The target is a cofilin/tropomyosin-type actin-binding protein from Trichomonas vaginalis.

Target sequence: MSDCSDPAIREAYEEVRKDDIDTNWLLITYAEGSDKVWTLVGKGNGGLDELKEHLNENFRGFGYLRCTTGDELSVRSKFVFITFCGDKVRLIHRTKLTVHKADVIRVIEQISISVDVSHVNDLTMEDINARLNKAGGAHYTN

Starting nanobody, the binder, numbered sequentially along its chain: QVQLQESGGGLVQPGGSLRLSCAASGTIKGFYSAGWYRQAPGKERELVASIYTTKSIYYAESVEGRFTISRDNVKNTLYLQMNSLKPEDTAMYYCRDYTITSWGQGTQVTVSS

Structure prediction before any mutation:
């Protein structure tokens, strides 16, 4: 059981979820010296590329990204929950991340798809669009 | 409304040093996870260094060993100490606090022989 109660995380989640606020991503990880307390790494409006600036082979945590269709006549948002566990993260910590996901999604509730990645280069809008399009295909950006 | 203000840029010869500062206006309890970026003319803005609340620090390969990021949360100030400056470091430098989505105006660093 992990603690995802930091108000900064809920506040960032609400910003990303609301379509009328520019913030379109957030990233969380464990607080210093803890494997049970979550803290906000950052949030922004620069999309997936900006979120990826904070990821590396030792990082473990969760991201949340708003993707929107490029069609102004039928604008829709989809929300991607990202599990990132770098390939230098030890197995015991990788296992804890998986168990603690349940605590995080009680705060980050609106999720369209989930993706799990271990390498920054595997996290792409191409893969995200492919997953979002399983049910008959809009093109999403961010 | 929170705004970031960078300062400390200027003209310096190769091998010289500068210390950049970043202050946030408005009500802030100190910098959270934060970083410095730079943008040279005709190039994309690039991440130079980050300092996180987890105590992790990142440096771009091009600046590692020469630049040092730090913060003073008593003064609400983020710093970038730049040593052994090269012409390639010439750029507009920007700071960010990663809980704030806006960008400041930047501070120009020019390294010329």
């Amino acid at each position: 059981m992990s603690d995802c109660s930091d108000p900064a995380i809920r506040e960032a989640y609400e910003e990303v979820r609301k379509d009328d606020i520019d913030t379109n991503w957030l990233l969380i990880t464990y607080a210093e010296g803890s494997d049970k307390v979550w803290t906000l790494v950052g949030k922004g409006n620069g999309g997936l590329d900006e979120l990826k600036e904070h990821l590396n082979e030792n990082f473990r945590g969760f991201g949340y990204l708003r993707c929107t269709t490029g069609d102004e006549l039928s604008v829709r948002s989809k929300f991607v929950f990202i599990t990132f566990c770098g390939d230098k993260v030890r197995l015991i910590h990788r296992t804890k991340l998986t168990v603690h996901k349940a605590d995080v999604i009680r705060v980050i509730e609106q999720i369209s798809i989930s993706v799990d990645v271990s390498h920054v280069n595997d996290l792409t809008m191409e893969d995200i669009n492919a997953r979002l399009n399983k049910a008959g295909g809009a093109h999403y950006t961010n | 409304q929170v705004q970031l203000q960078e300062s400390g840029g200027g003209l310096v010869q190769p091998g010289g040093s500068l210390r950049l500062s970043c202050a946030a206006s408005g009500t802030i309890k100190g910098f959270y996870s934060a970083g410095w970026y730079r943008q040279a003319p005709g190039k994309e803005r690039e991440l130079v260094a980050s300092i996180y609340t987890t105590k992790s620090i990142y440096y771009a390969e091009s600046v590692e060993g020469r630049f040092t990021i730090s913060r003073d949360n008593v003064k609400n100030t983020l710093y970038l100490q730049m040593n052994s400056l090269k012409p390639e470091d010439t750029a507009m430098y920007y700071c960010r606090d990663y809980t704030i989505t806006s960008w400041g105006q930047g501070t120009q660093v020019t390294v010329s022989s």

Every structure and every verdict on binding here comes from computation, with no experimental measurement behind it.

The first candidate carries Y52Q in the binder's CDR2, and its predicted affinity is lower than that of the starting design. The mutation trades a broad aromatic ring for a flexible polar amide. Neither sequence settles on the target in a reliable way, so there are no trustworthy contacts with which to explain the difference. The starting design remains the incumbent, the best sequence so far and the parent of the next candidate.

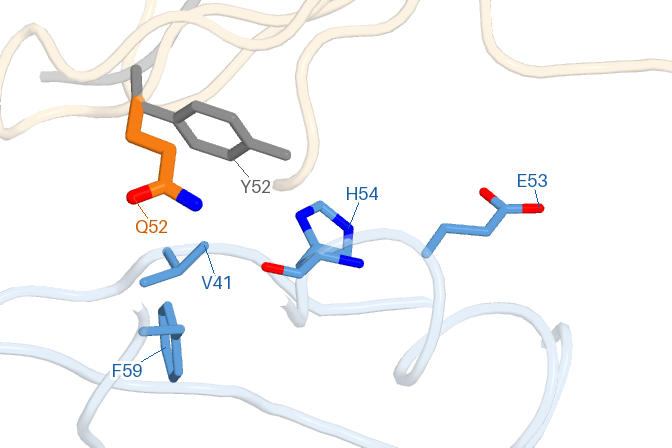
Y52Q with target residues V41, E53, H54 and F59, showing the old side chain in gray, the new one in orange and the target's residues in blue. The close-ups each come from a single predicted structure, whose polar contacts are dashed; a bond that most other predictions lack is treated as absent in the text.

T101Y, in CDR3, is predicted to destabilize the complex. Tyrosine offers much more surface than threonine, but extra surface helps only when it has something to fit against. The binder's placement is still uncertain, so the cause of the loss is unknown, and T101 stays.

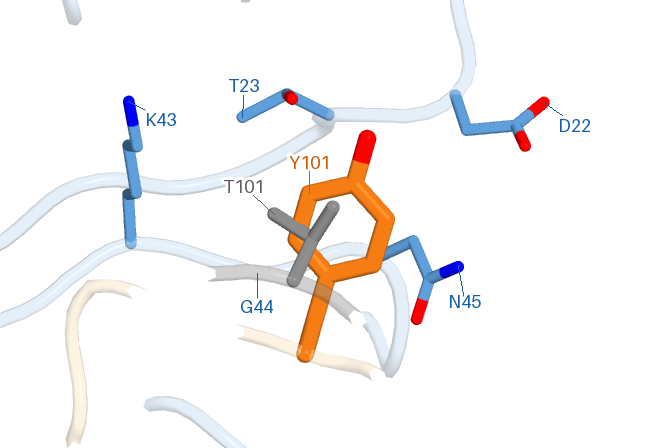
T101Y with target residues D22, T23, K43, G44 and N45.

With T54N in CDR2, predicted affinity is lower. Asparagine keeps the position polar while exchanging a branched hydroxyl side chain for an amide. No dependable binding mode emerges to show what either residue does, and the mutation is dropped.

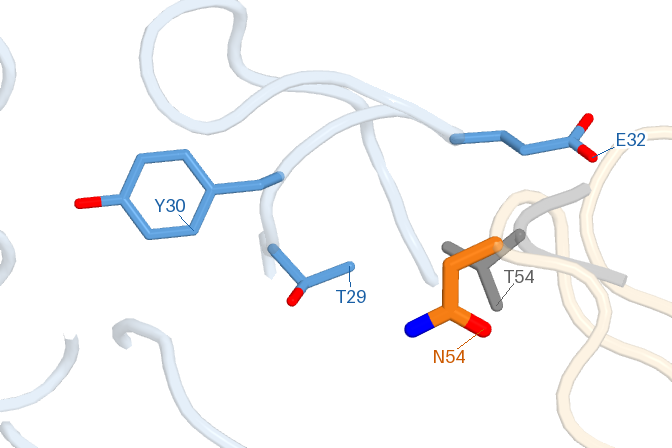
T54N with target residues T29, Y30 and E32.

The candidate T53I/Y98R is predicted to destabilize the complex. It makes a CDR2 position more hydrophobic and replaces a CDR3 aromatic with a long, positively charged side chain. With the docking unresolved and both mutations made together, neither can be singled out. The incumbent is unchanged.

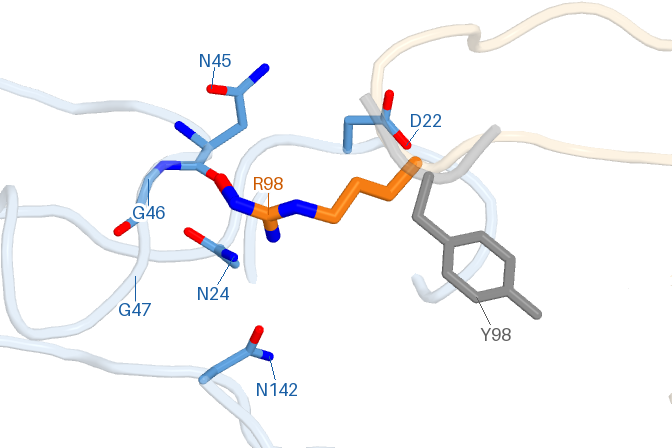
Y98R with target residues D22, N24, N45, G46 and G47, the old binder laid onto the new pose.

Y32D/Y52H/T101P alters all three CDRs, and predicted affinity is lower. The candidate gives up the tyrosines at 32 and 52 and introduces a proline, which restricts the backbone of CDR3. Any of these could matter, but the model again fails to place the binder convincingly. None is kept.

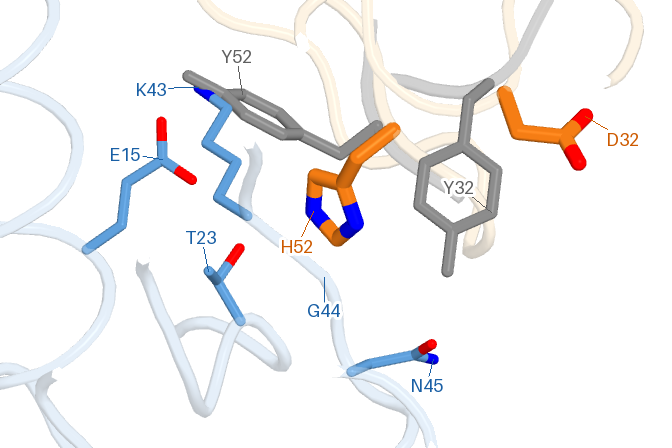
Y52H and Y32D with target residues E15, T23, K43, G44 and N45, the old binder laid onto the new pose.

T99R, in CDR3, is predicted to stabilize the complex. The binder now has a credible position on the target, although R99 itself only brushes the target's L40 and K43, too little to explain the gain directly. Other residues do more. The binder's Y98 makes a backbone-to-backbone hydrogen bond with K43, on a target strand, and rests against H54, on a target helix. Its Y52 lies against V41 and H54 and hydrogen-bonds to the latter, while framework residues Y37 and L47 meet the target's E53. T99R becomes the incumbent.

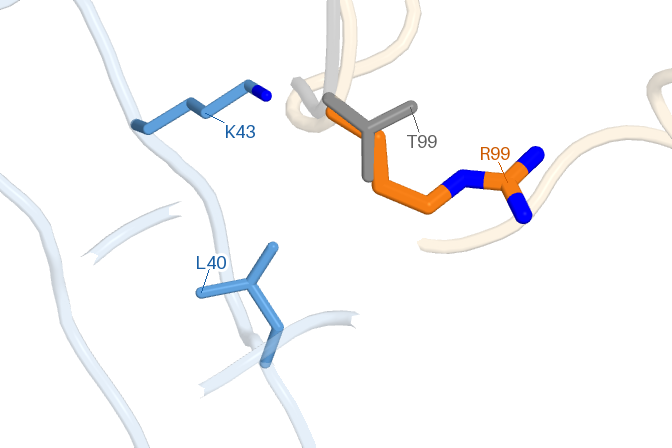
T99R with target residues L40 and K43.

For Y52I/Y98D/T101V, predicted affinity is much lower. In the incumbent, Y52 and Y98 both lean on the target's H54, and T101 sits against its K43 and G44. After the mutations, the binder no longer docks reliably. Isoleucine cannot supply the hydrogen bond of Y52, and aspartate cannot match the flat surface of Y98, so stripping the aromatic cover from H54 is a plausible cause, though the mutations are not tested separately. The incumbent stands.

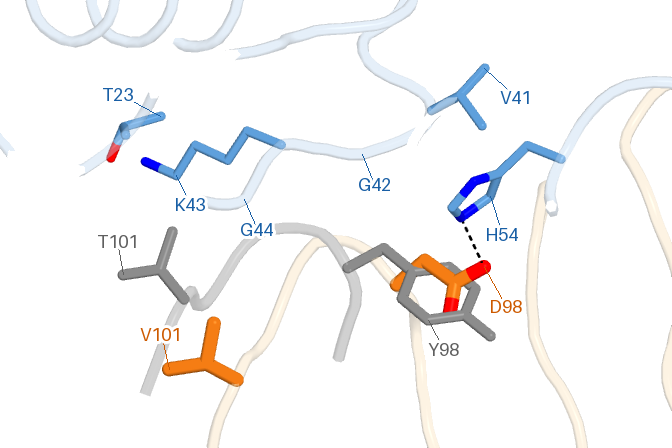
Y98D and T101V with target residues T23, V41, G42, K43, G44 and H54.

T54G, in CDR2, gives a higher predicted affinity. The threonine only grazed the target's T29, Y30 and E32, whereas the glycine hydrogen-bonds through its backbone to the target's N58. The whole binder shifts as well. Its Y32 comes to lie against the target's A31 and E32 and bonds to the E32 backbone, while Y37 and L47 lose E53 and Y52 leaves V41. Glycine takes up little room and permits backbone angles that other residues resist, which may let the loop settle more comfortably and would fit the failure of asparagine here. T54G is carried forward.

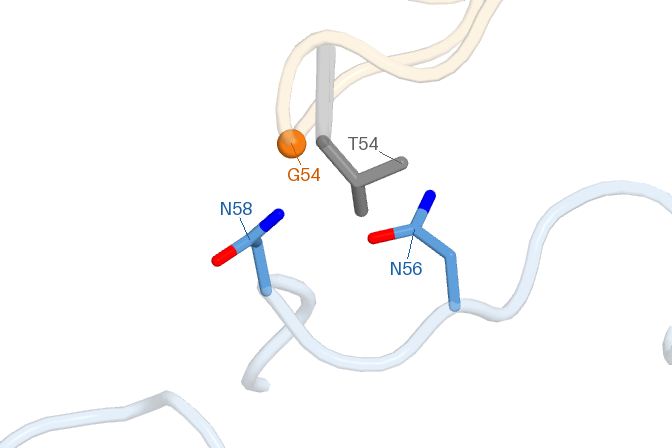
T54G with target residues N56 and N58, the old binder laid onto the new pose.

Y32V/T53I/Y98N is predicted to destabilize the complex severely. All three original residues touch the target in the incumbent: Y32 at A31, E32 and T39, T53 at N56 and F59, and Y98 at K43 and H54. The candidate has no well-defined binding mode. It is another loss in which position 98 gives up its ring, but the disruption of CDR1 and CDR2 could also be responsible. It is discarded.

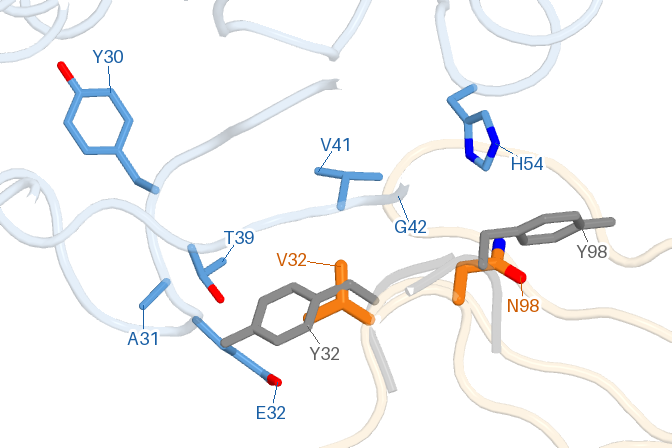
Y32V and Y98N with target residues Y30, A31, E32, T39, V41, G42 and H54.

With Y98F/T101D, both in CDR3, predicted affinity is much higher. F98 keeps the backbone bond to the target's K43 and the packing against H54, so these contacts do not need the tyrosine hydroxyl. D101 presses against K43, which T101 only skimmed in the incumbent. A negative charge beside a lysine is chemically reasonable, although no salt bridge is modelled.

The binder also moves. Its S33 gains a hydrogen bond to the backbone of the target's V41, Y37 and L47 recover their contacts with E53, and Y32 lets go of A31 and E32. The gain may owe as much to this reseating as to either side chain, and the credit cannot be divided between the mutations. Both enter the incumbent.

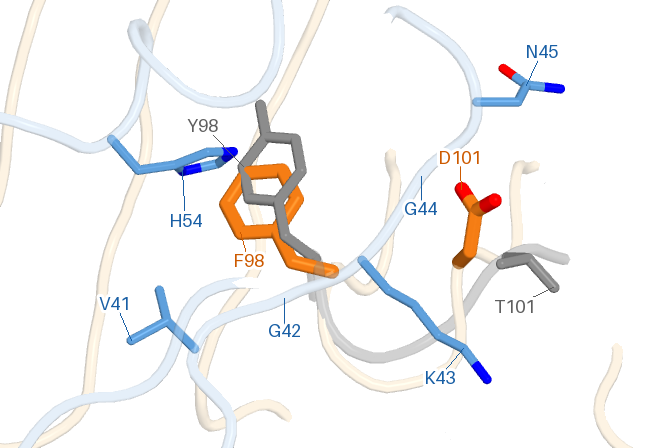
Y98F and T101D with target residues V41, G42, K43, G44, N45 and H54.

The candidate I28T/S33T/I100T is predicted to stabilize the complex. The clearest local change is in CDR1, where T33 retains the serine's hydrogen bond to the backbone of the target's V41 and adds packing against that residue. Threonine is serine with an extra methyl group, a natural way to keep a polar bond while touching a hydrophobic neighbor. Position 28 has no lasting contact before or after, and position 100, in CDR3, stays at the fringe of the target's K43. S33T is thus a tempting explanation, but it is not isolated. All three mutations are retained.

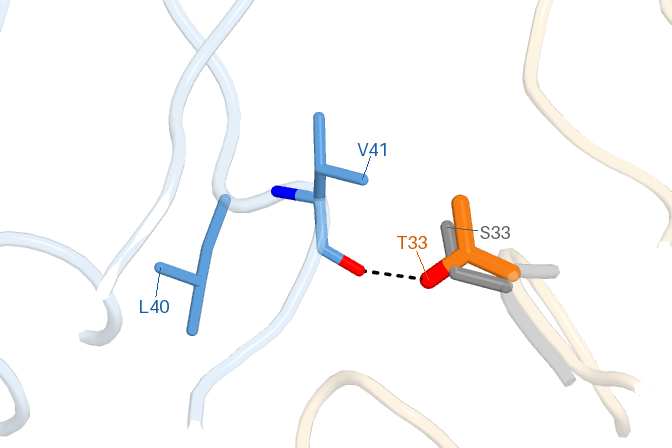
S33T with target residues L40 and V41.

Predicted affinity is much lower for Y32H/G54S. The contacts do little to explain it. Neither tyrosine nor histidine at binder position 32 holds the target steadily, and both glycine and serine at 54 only graze the target's E32. The binder's K55 even gains a contact with E32. An effect on loop shape is possible, consistent with the earlier preference for glycine at 54, but Y32H may contribute too. The incumbent keeps Y32 and G54.

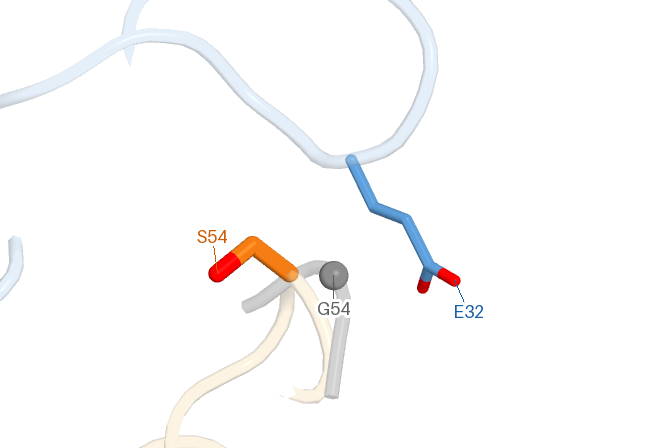
G54S with target residue E32.

R96Y, at the base of CDR3, is predicted to destabilize the complex sharply. In the incumbent, R96 hydrogen-bonds to the backbone of the target's K43 and forms a salt bridge with E50, reaching both the strand and the helix. With tyrosine, the model can no longer place the binder with confidence. Tyrosine lacks the charge and the flexible reach of arginine, which probably accounts for the loss. Because this is a lone mutation, it is direct evidence that the position matters, and R96 stays.

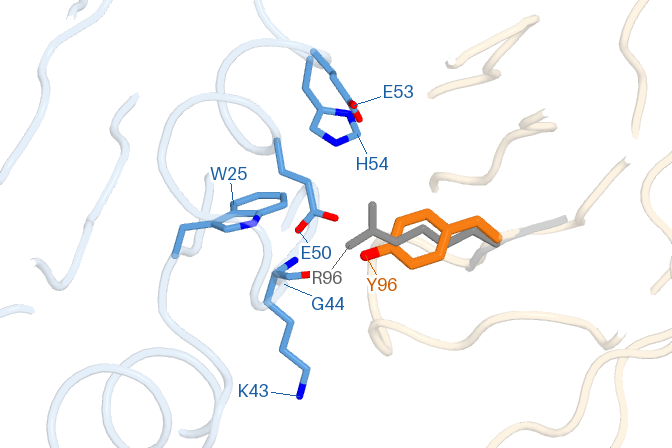
R96Y with target residues W25, K43, G44, E50, E53 and H54, the variant laid onto the earlier design's pose.

Y32W/G54P/F98I yields a much lower predicted affinity. Of the residues replaced, F98 is the most engaged, bonding to the target's K43 and lying against H54, while Y32 and G54 make little or no contact. The candidate loses its defined position on the target. Isoleucine is hydrophobic but has no flat ring to lay on a histidine, proline locks a backbone that glycine left free, and tryptophan adds bulk to CDR1. Any of these could be at fault, and none is adopted.

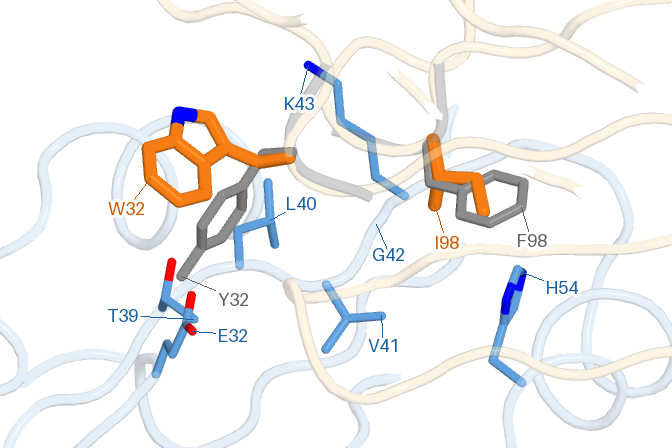
F98I and Y32W with target residues E32, T39, L40, V41, G42, K43 and H54, the variant laid onto the earlier design's pose.

I57T/R99Q/D101S leaves predicted affinity essentially unchanged. In the incumbent, R99 is by now well engaged, with a salt bridge to the target's D6, hydrogen bonds to T39 and the L40 backbone, and packing against L40. Q99 keeps only the interactions with L40. S101 still lies against the target's K43 and adds a bond to its backbone, but loses the contact D101 has with G44. Position 57, in CDR2, has no persistent contact either way. Either the charges at 99 and 101 contribute little, or losses and gains cancel. The incumbent is retained.

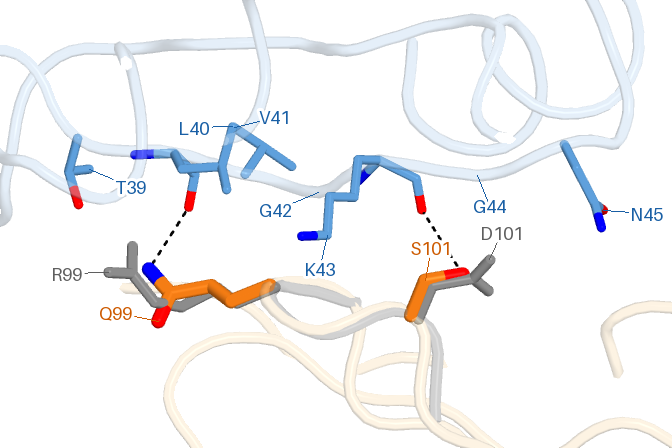
R99Q and D101S with target residues T39, L40, V41, G42, K43, G44 and N45.

K29S, in CDR1, is predicted neither to stabilize nor to destabilize the complex appreciably. Neither lysine nor serine maintains contact with the target, which fits the indifference to size and charge at this position. K29 remains.

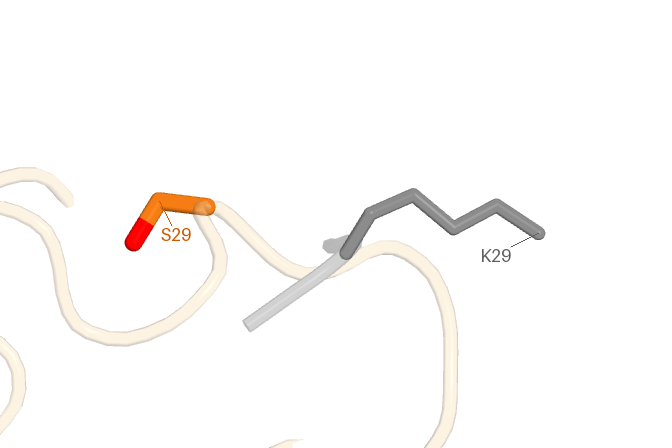
K29S, the old binder laid onto the new pose, with no target residue close enough to be drawn.

The best design overall is the incumbent carrying I28T/S33T/T54G/Y98F/T99R/I100T/T101D. Its predicted affinity is much higher than that of the starting nanobody, and its interface is modelled with confidence.

Final sequence: QVQLQESGGGLVQPGGSLRLSCAASGTTKGFYTAGWYRQAPGKERELVASIYTGKSIYYAESVEGRFTISRDNVKNTLYLQMNSLKPEDTAMYYCRDFRTDSWGQGTQVTVSS

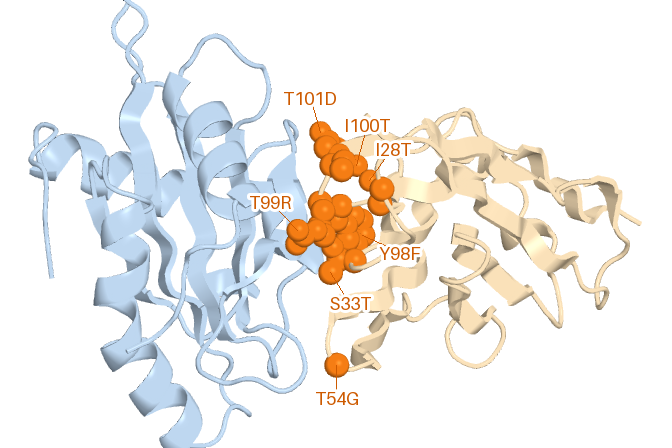
The whole final complex, with the target in pale blue, the binder in pale orange and the side chains that differ from the start as orange spheres.

The predictions favor a binder that grips both the target's strand from T39 to G44 and the helix bearing E50, E53 and H54. Much of the strand is recognized through its backbone, by binder residues T33 at V41, R99 at L40, and R96 and F98 at K43. Position 96 is best served by arginine, which also pairs with E50. Aromatic rings at 52 and 98 cover H54, with tyrosine at 52 adding a hydrogen bond and phenylalanine sufficient at 98. Framework residues Y37 and L47 complete the hold on the helix at E53.

Around this core, the predictions favor a small hydroxyl side chain at binder position 33, a long polar one at 99, a short polar one at 101 and glycine at 54. Charge at 99 and 101 appears negotiable, and position 29 tolerates serine. The clearest mutation to avoid is R96Y. Removing the ring at 98, or giving up tyrosine at 32 or 52 or glycine at 54, also accompanies lower predicted affinity, though most of that evidence comes from mutations made in combination.